# Antibody Fv variants against a DUF1540 domain-containing protein

The target was the DUF1540 domain-containing protein from Clostridioides mangenotii.

Target sequence: MSKINCNVTNCSYYDNNLCYAEKIYISGKSAKNSEGTNCSSFLEKEHYSRLTNNTNNGQTDLVCNVSYCEYNGEGDTCKLQNIQVEPKTEKPIMYSETYCGSYESRM

Starting Fv, with heavy (HC) and light (LC) chains each numbered sequentially: VH: EVQLLESGGGLVRPGGSLRLSCAASEFGFRYRNFVWVRQAPGKGLEWVSAISGIDGDTYYADSVKSRFTISRDNSKNTLYLQMNSLRAEDTAVYYCARHPGGTPSIISLWGRGTLVTVSS VL: QSVLTQPPSVSAAPGQKVAVSCSGSSSNIGSNSVSWYQQLPGTAPKLLIYDNSNPKSGIPDRFSGSKSGTSATLGITGLQTGDEADYYCGTYDDSLNAFVFGGGTRLTVL

Every structure and binding outcome described here was predicted by computation, not measured.

1. Isoleucine in place of HC Tyr31, in CDR-H1, was predicted to weaken binding. The tyrosine had rested against target Asn7, Glu86 and Pro87, whereas isoleucine met Glu86 and Tyr99. In this background, the lost contacts may have outweighed the new one. The starting design remained the parent, meaning the best design so far and the basis of the next variant.

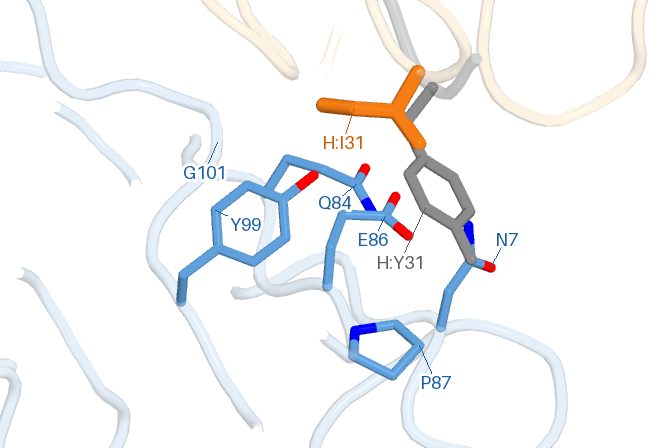
Isoleucine (orange) in place of HC Tyr31 (gray), with target residues including Asn7, Glu86, Pro87 and Tyr99 in blue. Here and below, any dashes link polar atoms that lie close in one sampled model; only those that persist from model to model count as bonds in the text.

2. Histidine in place of LC Tyr50, a framework residue, was predicted to strengthen binding. Tyrosine had lain against target Tyr71 and Lys79. Histidine kept the Tyr71 contact and both touched and hydrogen-bonded to target Glu70, suggesting that the smaller polar ring suited this acidic neighbour. This variant became the parent.

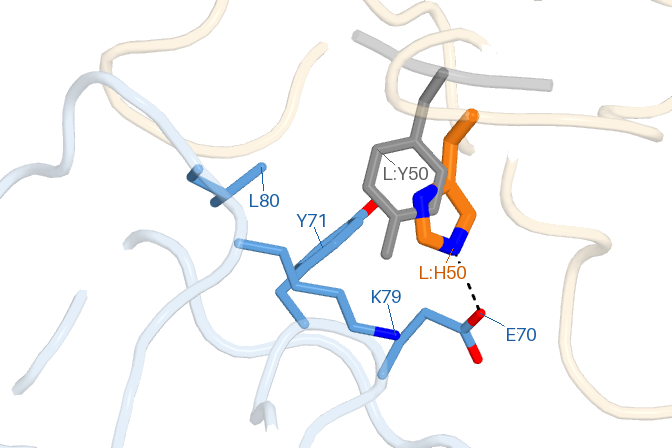
Histidine in place of LC Tyr50, with target Glu70, Tyr71, Lys79 and Leu80.

3. Lysine in place of HC Phe27, glutamine in place of HC Gly101 and histidine in place of LC Lys56 were together predicted to weaken binding greatly. In the parent, HC Phe27 lay against target Glu35, Lys88 and Tyr99, the HC Gly101 backbone hydrogen-bonded to target Gly101 and Ser102, and LC Lys56 grazed target Glu70. The variant could not be placed reliably on the target, leaving the cause unresolved, and was dropped.

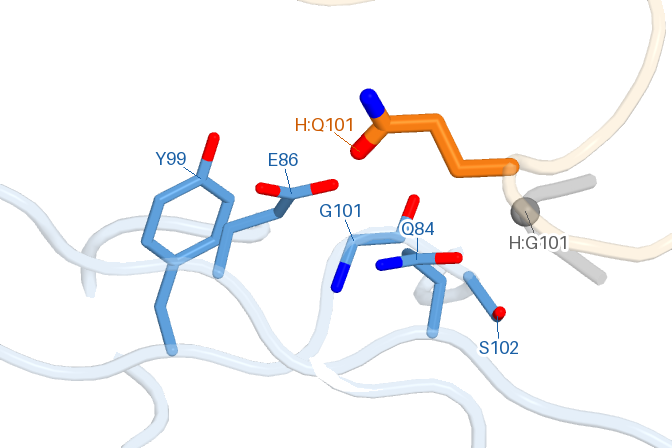
Glutamine in place of HC Gly101, with target Gln84, Gly101 and Ser102.

4. Glutamate in place of LC Asp51, in CDR-L2, left predicted binding about the same. Aspartate had only brushed target Tyr71, Lys79 and Leu80. The longer acid settled against Leu80 without evident benefit, and the parent was kept.

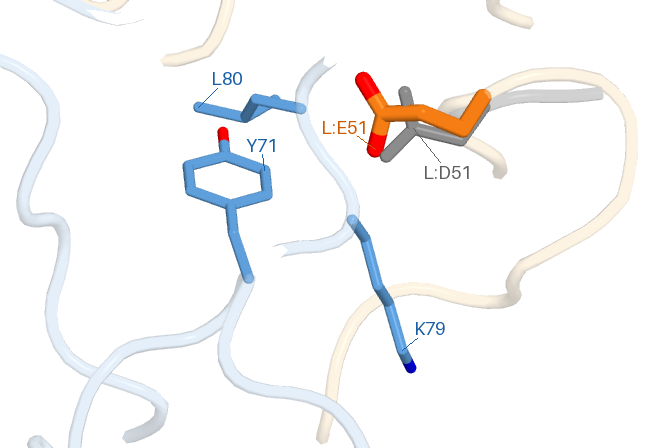
Glutamate in place of LC Asp51, with target Tyr71, Lys79 and Leu80.

5. A variant with glutamine in place of HC Tyr31, valine in place of HC Pro100 and aspartate in place of HC Thr103 was predicted to strengthen binding. Glutamine gave up target Asn7 and Gln84 but stayed against Glu86 and hydrogen-bonded to Tyr99 and the Pro87 backbone. In CDR-H3, valine kept target Tyr71 and exchanged Glu104 for Leu80, a natural partner for a nonpolar side chain. Aspartate bonded to the side chain of target Asn82, where threonine had bonded to its backbone. Elsewhere, hydrogen bonds appeared from the HC Gly102 backbone to target Asn5 and from LC Asp51 to the target Gln81 backbone, while that between HC Gly101 and target Gly101 disappeared. No change could be credited alone, and all three were carried forward.

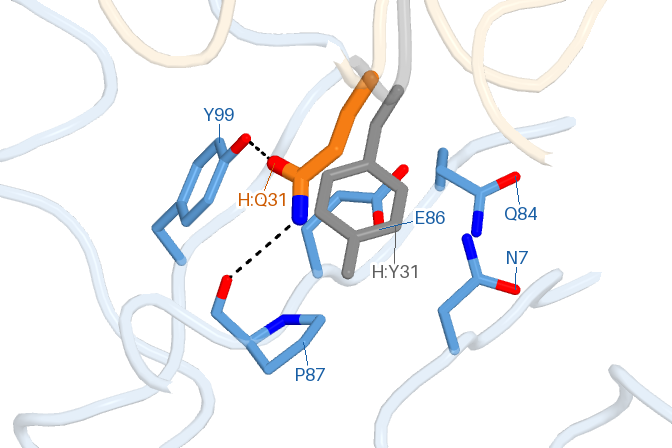
Glutamine in place of HC Tyr31, with target Asn7, Glu86, Pro87 and Tyr99.

6. With tyrosine in place of HC Gln31, aspartate in place of HC Asn33 and alanine in place of both HC Val100 and HC Gly101, binding was predicted to weaken sharply. HC Asn33 had made no steady contact, but the glutamine's hydrogen bonds and the valine's nonpolar contacts were at stake. No dependable complex emerged to show what mattered, and the parent stood.

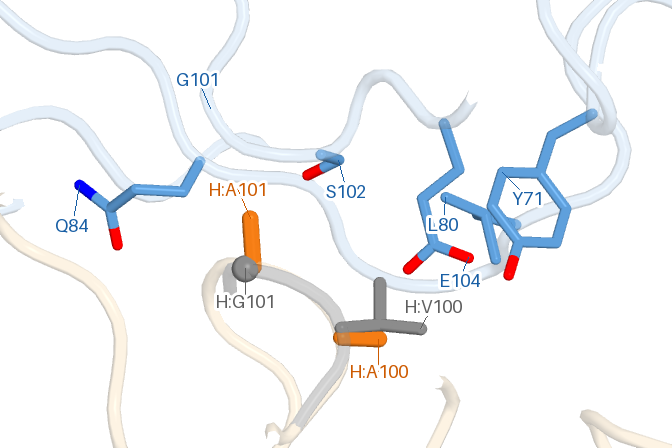
Alanine in place of HC Val100 and HC Gly101, overlaid on the parent's pose, with target Tyr71, Leu80 and Ser102.

7. Serine in place of LC Asp51 made little difference to predicted binding. Aspartate's hydrogen bond to the target Gln81 backbone gave way to glancing contacts, and LC His50 and LC Asn54 lost their hold on target Lys79. These interactions appeared dispensable, but the change was not adopted.

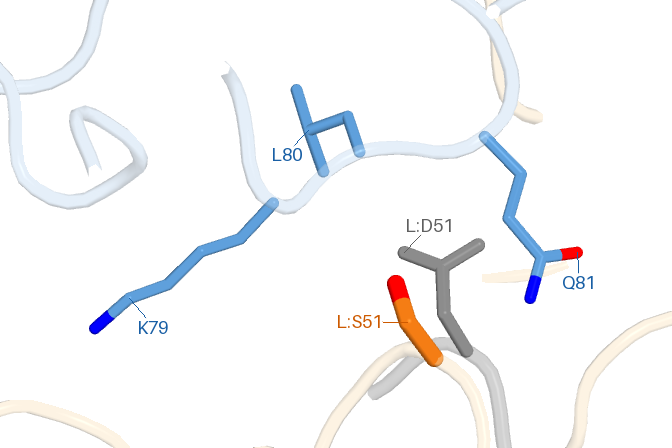
Serine in place of LC Asp51, with target Lys79, Leu80 and Gln81.

8. Tyrosine in place of HC Gln31, histidine in place of HC Arg32 and threonine in place of HC Asp103 were predicted to weaken binding severely. Two changes restored starting residues, and the other removed an arginine that had hydrogen-bonded to target Ser34 and the target Gly101 backbone. Histidine might have lacked the reach, but the modelled arrangement was too uncertain to assign blame. The variant was discarded.

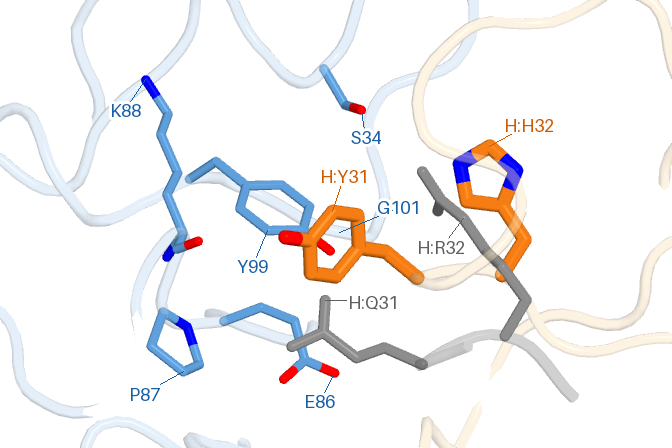
Tyrosine in place of HC Gln31 and histidine in place of HC Arg32, overlaid on the parent's pose, with target Ser34, Glu86, Tyr99 and Gly101.

9. With lysine in place of HC Arg32, predicted binding held steady. Lysine kept the hydrogen bond to the target Gly101 backbone but not the one to Ser34, and HC Gln31 no longer pressed against target Tyr99. The Ser34 bond therefore seemed to matter little. The parent retained arginine.

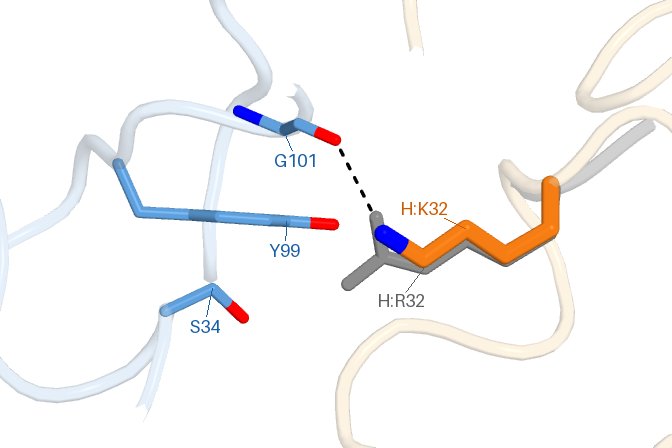
Lysine in place of HC Arg32, with target Ser34, Tyr99 and Gly101.

10. Alanine in place of HC Gln31, phenylalanine in place of HC Arg32, asparagine in place of HC Gly101 and serine in place of LC Asp51 left predicted binding essentially unchanged. Alanine kept only target Glu86, phenylalanine merely skimmed target Gly101, and serine again lost the bond to target Gln81. Asparagine preserved the backbone bond to target Ser102 and added contact with target Gln84 and Gly101, possibly offsetting those losses. None of the changes was kept.

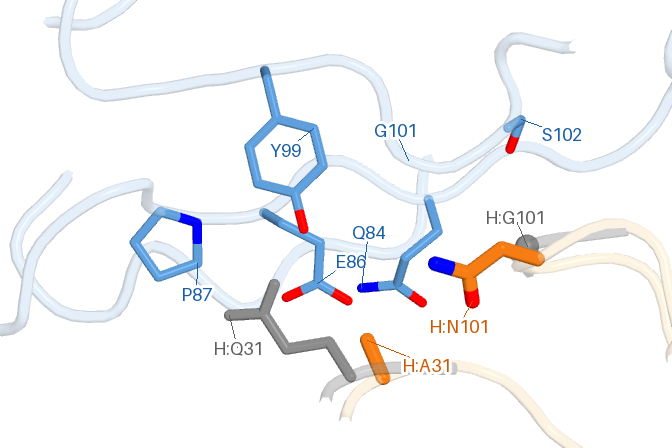
Asparagine in place of HC Gly101 and alanine in place of HC Gln31, with target Gln84, Glu86, Gly101 and Ser102.

11. Alanine in place of LC Asn54, in CDR-L2, was predicted to neither strengthen nor weaken binding. The hydrogen bond to the target Lys79 backbone vanished with no lasting contact to replace it, which suggested that it had contributed little. The parent stayed as it was.

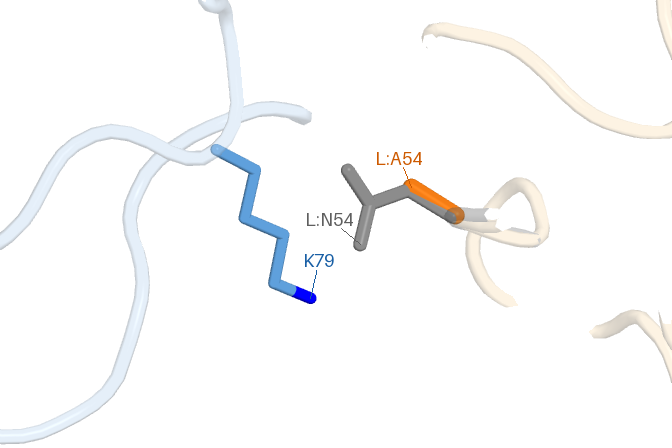
Alanine in place of LC Asn54, with target Lys79.

12. Combining valine in place of HC Gly102, alanine in place of LC Ser33 and arginine in place of LC Lys56 was predicted to weaken binding greatly. Alanine lost a faint contact with target Gln81, and arginine lay against target Glu70 as lysine had. Valine touched target Asn5 and Gln84 but lacked glycine's backbone bond to Asn5. The bonds from HC Gly101 to target Ser102 and from LC Asp51 to target Gln81 also disappeared. A branched residue may have distorted CDR-H3, although it was not tested alone. The variant was dropped.

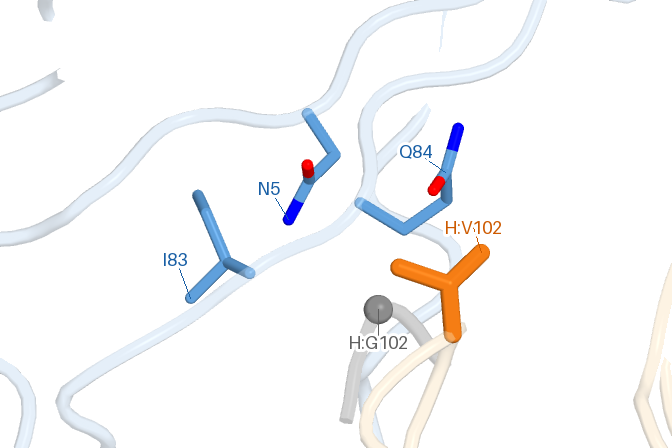
Valine in place of HC Gly102, with target Asn5, Ile83 and Gln84.

13. Leucine in place of HC Ile54, in CDR-H2, had no clear effect on predicted binding. Leucine made fuller contact with target Asn7, which isoleucine had scarcely reached, while LC Asp51 lost its bond to target Gln81. The parent was retained.

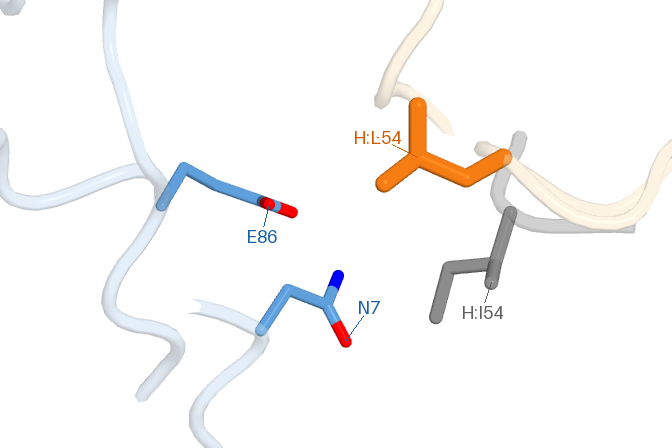
Leucine in place of HC Ile54, with target Asn7 and Glu86.

14. With alanine in place of HC Gly101, serine in place of HC Asp103 and tyrosine in place of LC His50, binding was predicted to stay about level. Alanine kept the backbone bond to target Ser102 and added contact with target Gln84 and Gly101, while serine bonded to the backbone of target Asn82 instead of its side chain. Tyrosine touched target Leu80 as well as Tyr71 and Lys79. The parent's histidine no longer bonded to target Glu70, perhaps explaining why its replacement was tolerated. The variant was not adopted.

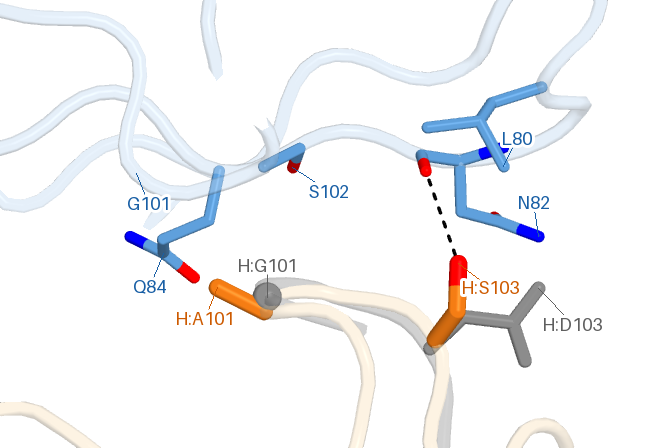
Alanine in place of HC Gly101 and serine in place of HC Asp103, with target Asn82, Gln84, Gly101 and Ser102.

15. Isoleucine in place of HC Gln31, arginine in place of HC Ser52, alanine in place of HC Gly101 and serine in place of LC Asp51 were predicted to strengthen binding. Isoleucine gave up glutamine's hydrogen bonds and sat against target Glu86 and Gly101. Alanine maintained the backbone bond to target Ser102, serine lost the bond to target Gln81, and neither residue at HC position 52 made steady contact. The unchanged HC Arg32 traded its bond to target Ser34 for a salt bridge with Glu104. That charge pairing may have helped, but no single change could be credited, and isoleucine's different result in variant 1 suggested that context mattered. All four changes entered the parent.

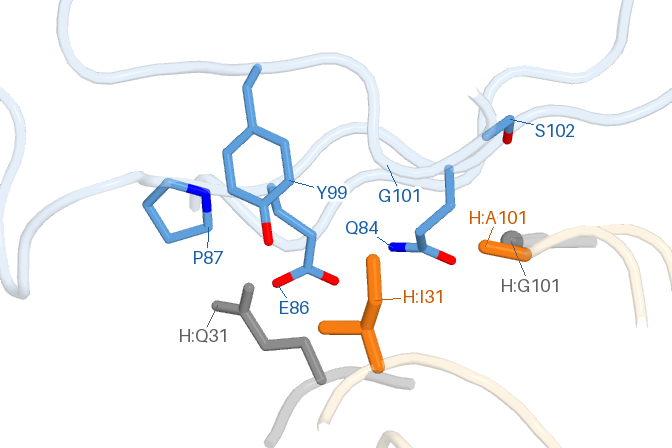
Isoleucine in place of HC Gln31 and alanine in place of HC Gly101, with target Glu86, Tyr99, Gly101 and Ser102.

16. Tyrosine in place of HC Arg30, proline in place of HC Ile31 and threonine in place of HC Val100 were predicted to weaken binding. Tyrosine replaced a salt bridge to target Glu86 with hydrogen bonds to Asn7 and Glu86, and proline exchanged target Gly101 for Gln84. Threonine kept valine's contacts and added hydrogen bonds to target Tyr71 and Glu104, but HC Arg32 lost its salt bridge and HC Phe27 left target Glu35. The new hydrogen bonds may not have repaid the lost charge pairs, and the parent was kept.

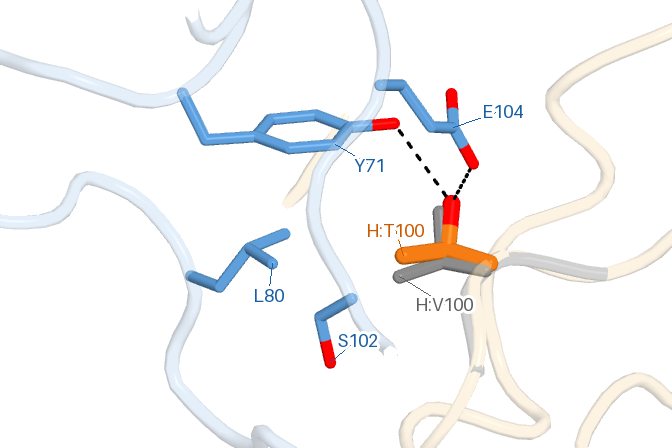
Threonine in place of HC Val100, with target Tyr71, Leu80, Ser102 and Glu104.

Variant 15 was the best overall and was predicted to bind far more strongly than the start, with a confidently modelled interface. Its new residues were HC Ile31, Arg52, Val100, Ala101 and Asp103, and LC His50 and Ser51.

Final sequence: VH: EVQLLESGGGLVRPGGSLRLSCAASEFGFRIRNFVWVRQAPGKGLEWVSAIRGIDGDTYYADSVKSRFTISRDNSKNTLYLQMNSLRAEDTAVYYCARHVAGDPSIISLWGRGTLVTVSS VL: QSVLTQPPSVSAAPGQKVAVSCSGSSSNIGSNSVSWYQQLPGTAPKLLIHSNSNPKSGIPDRFSGSKSGTSATLGITGLQTGDEADYYCGTYDDSLNAFVFGGGTRLTVL

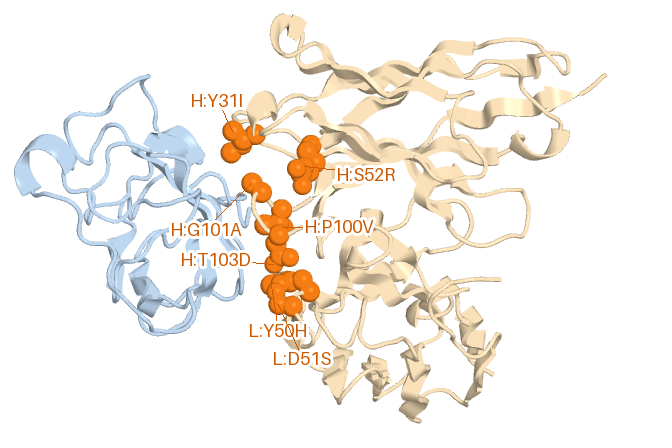
The whole final complex, with the target pale blue, the binder pale orange and side chains that differ from the start as orange spheres.

The predictions favoured positive side chains facing the target's glutamates: HC Arg30 at Glu86, and HC Arg32 and Arg98 at Glu104, supported by a hydrogen bond from HC Ser108. They also favoured nonpolar or ring contacts, with HC Phe27 against target Tyr99, HC Val100 against target Tyr71 and Leu80, and LC His50 against target Tyr71. In CDR-H3, the preferred arrangement had backbone bonds from HC Ala101 and Gly102 to target Ser102 and Asn5, respectively, and a short polar residue at HC position 103 for target Asn82. LC Lys56 and the hydrogen-bonding LC Ser57 engaged target Glu70.

HC positions 31, 32 and 101 accepted different side chains depending on the accompanying changes, while single changes at LC positions 51 and 54 and HC position 54 achieved little. The predictions argued against bulk at HC position 102 and against trading salt bridges for neutral hydrogen bonds, although both cautions came from variants with several changes.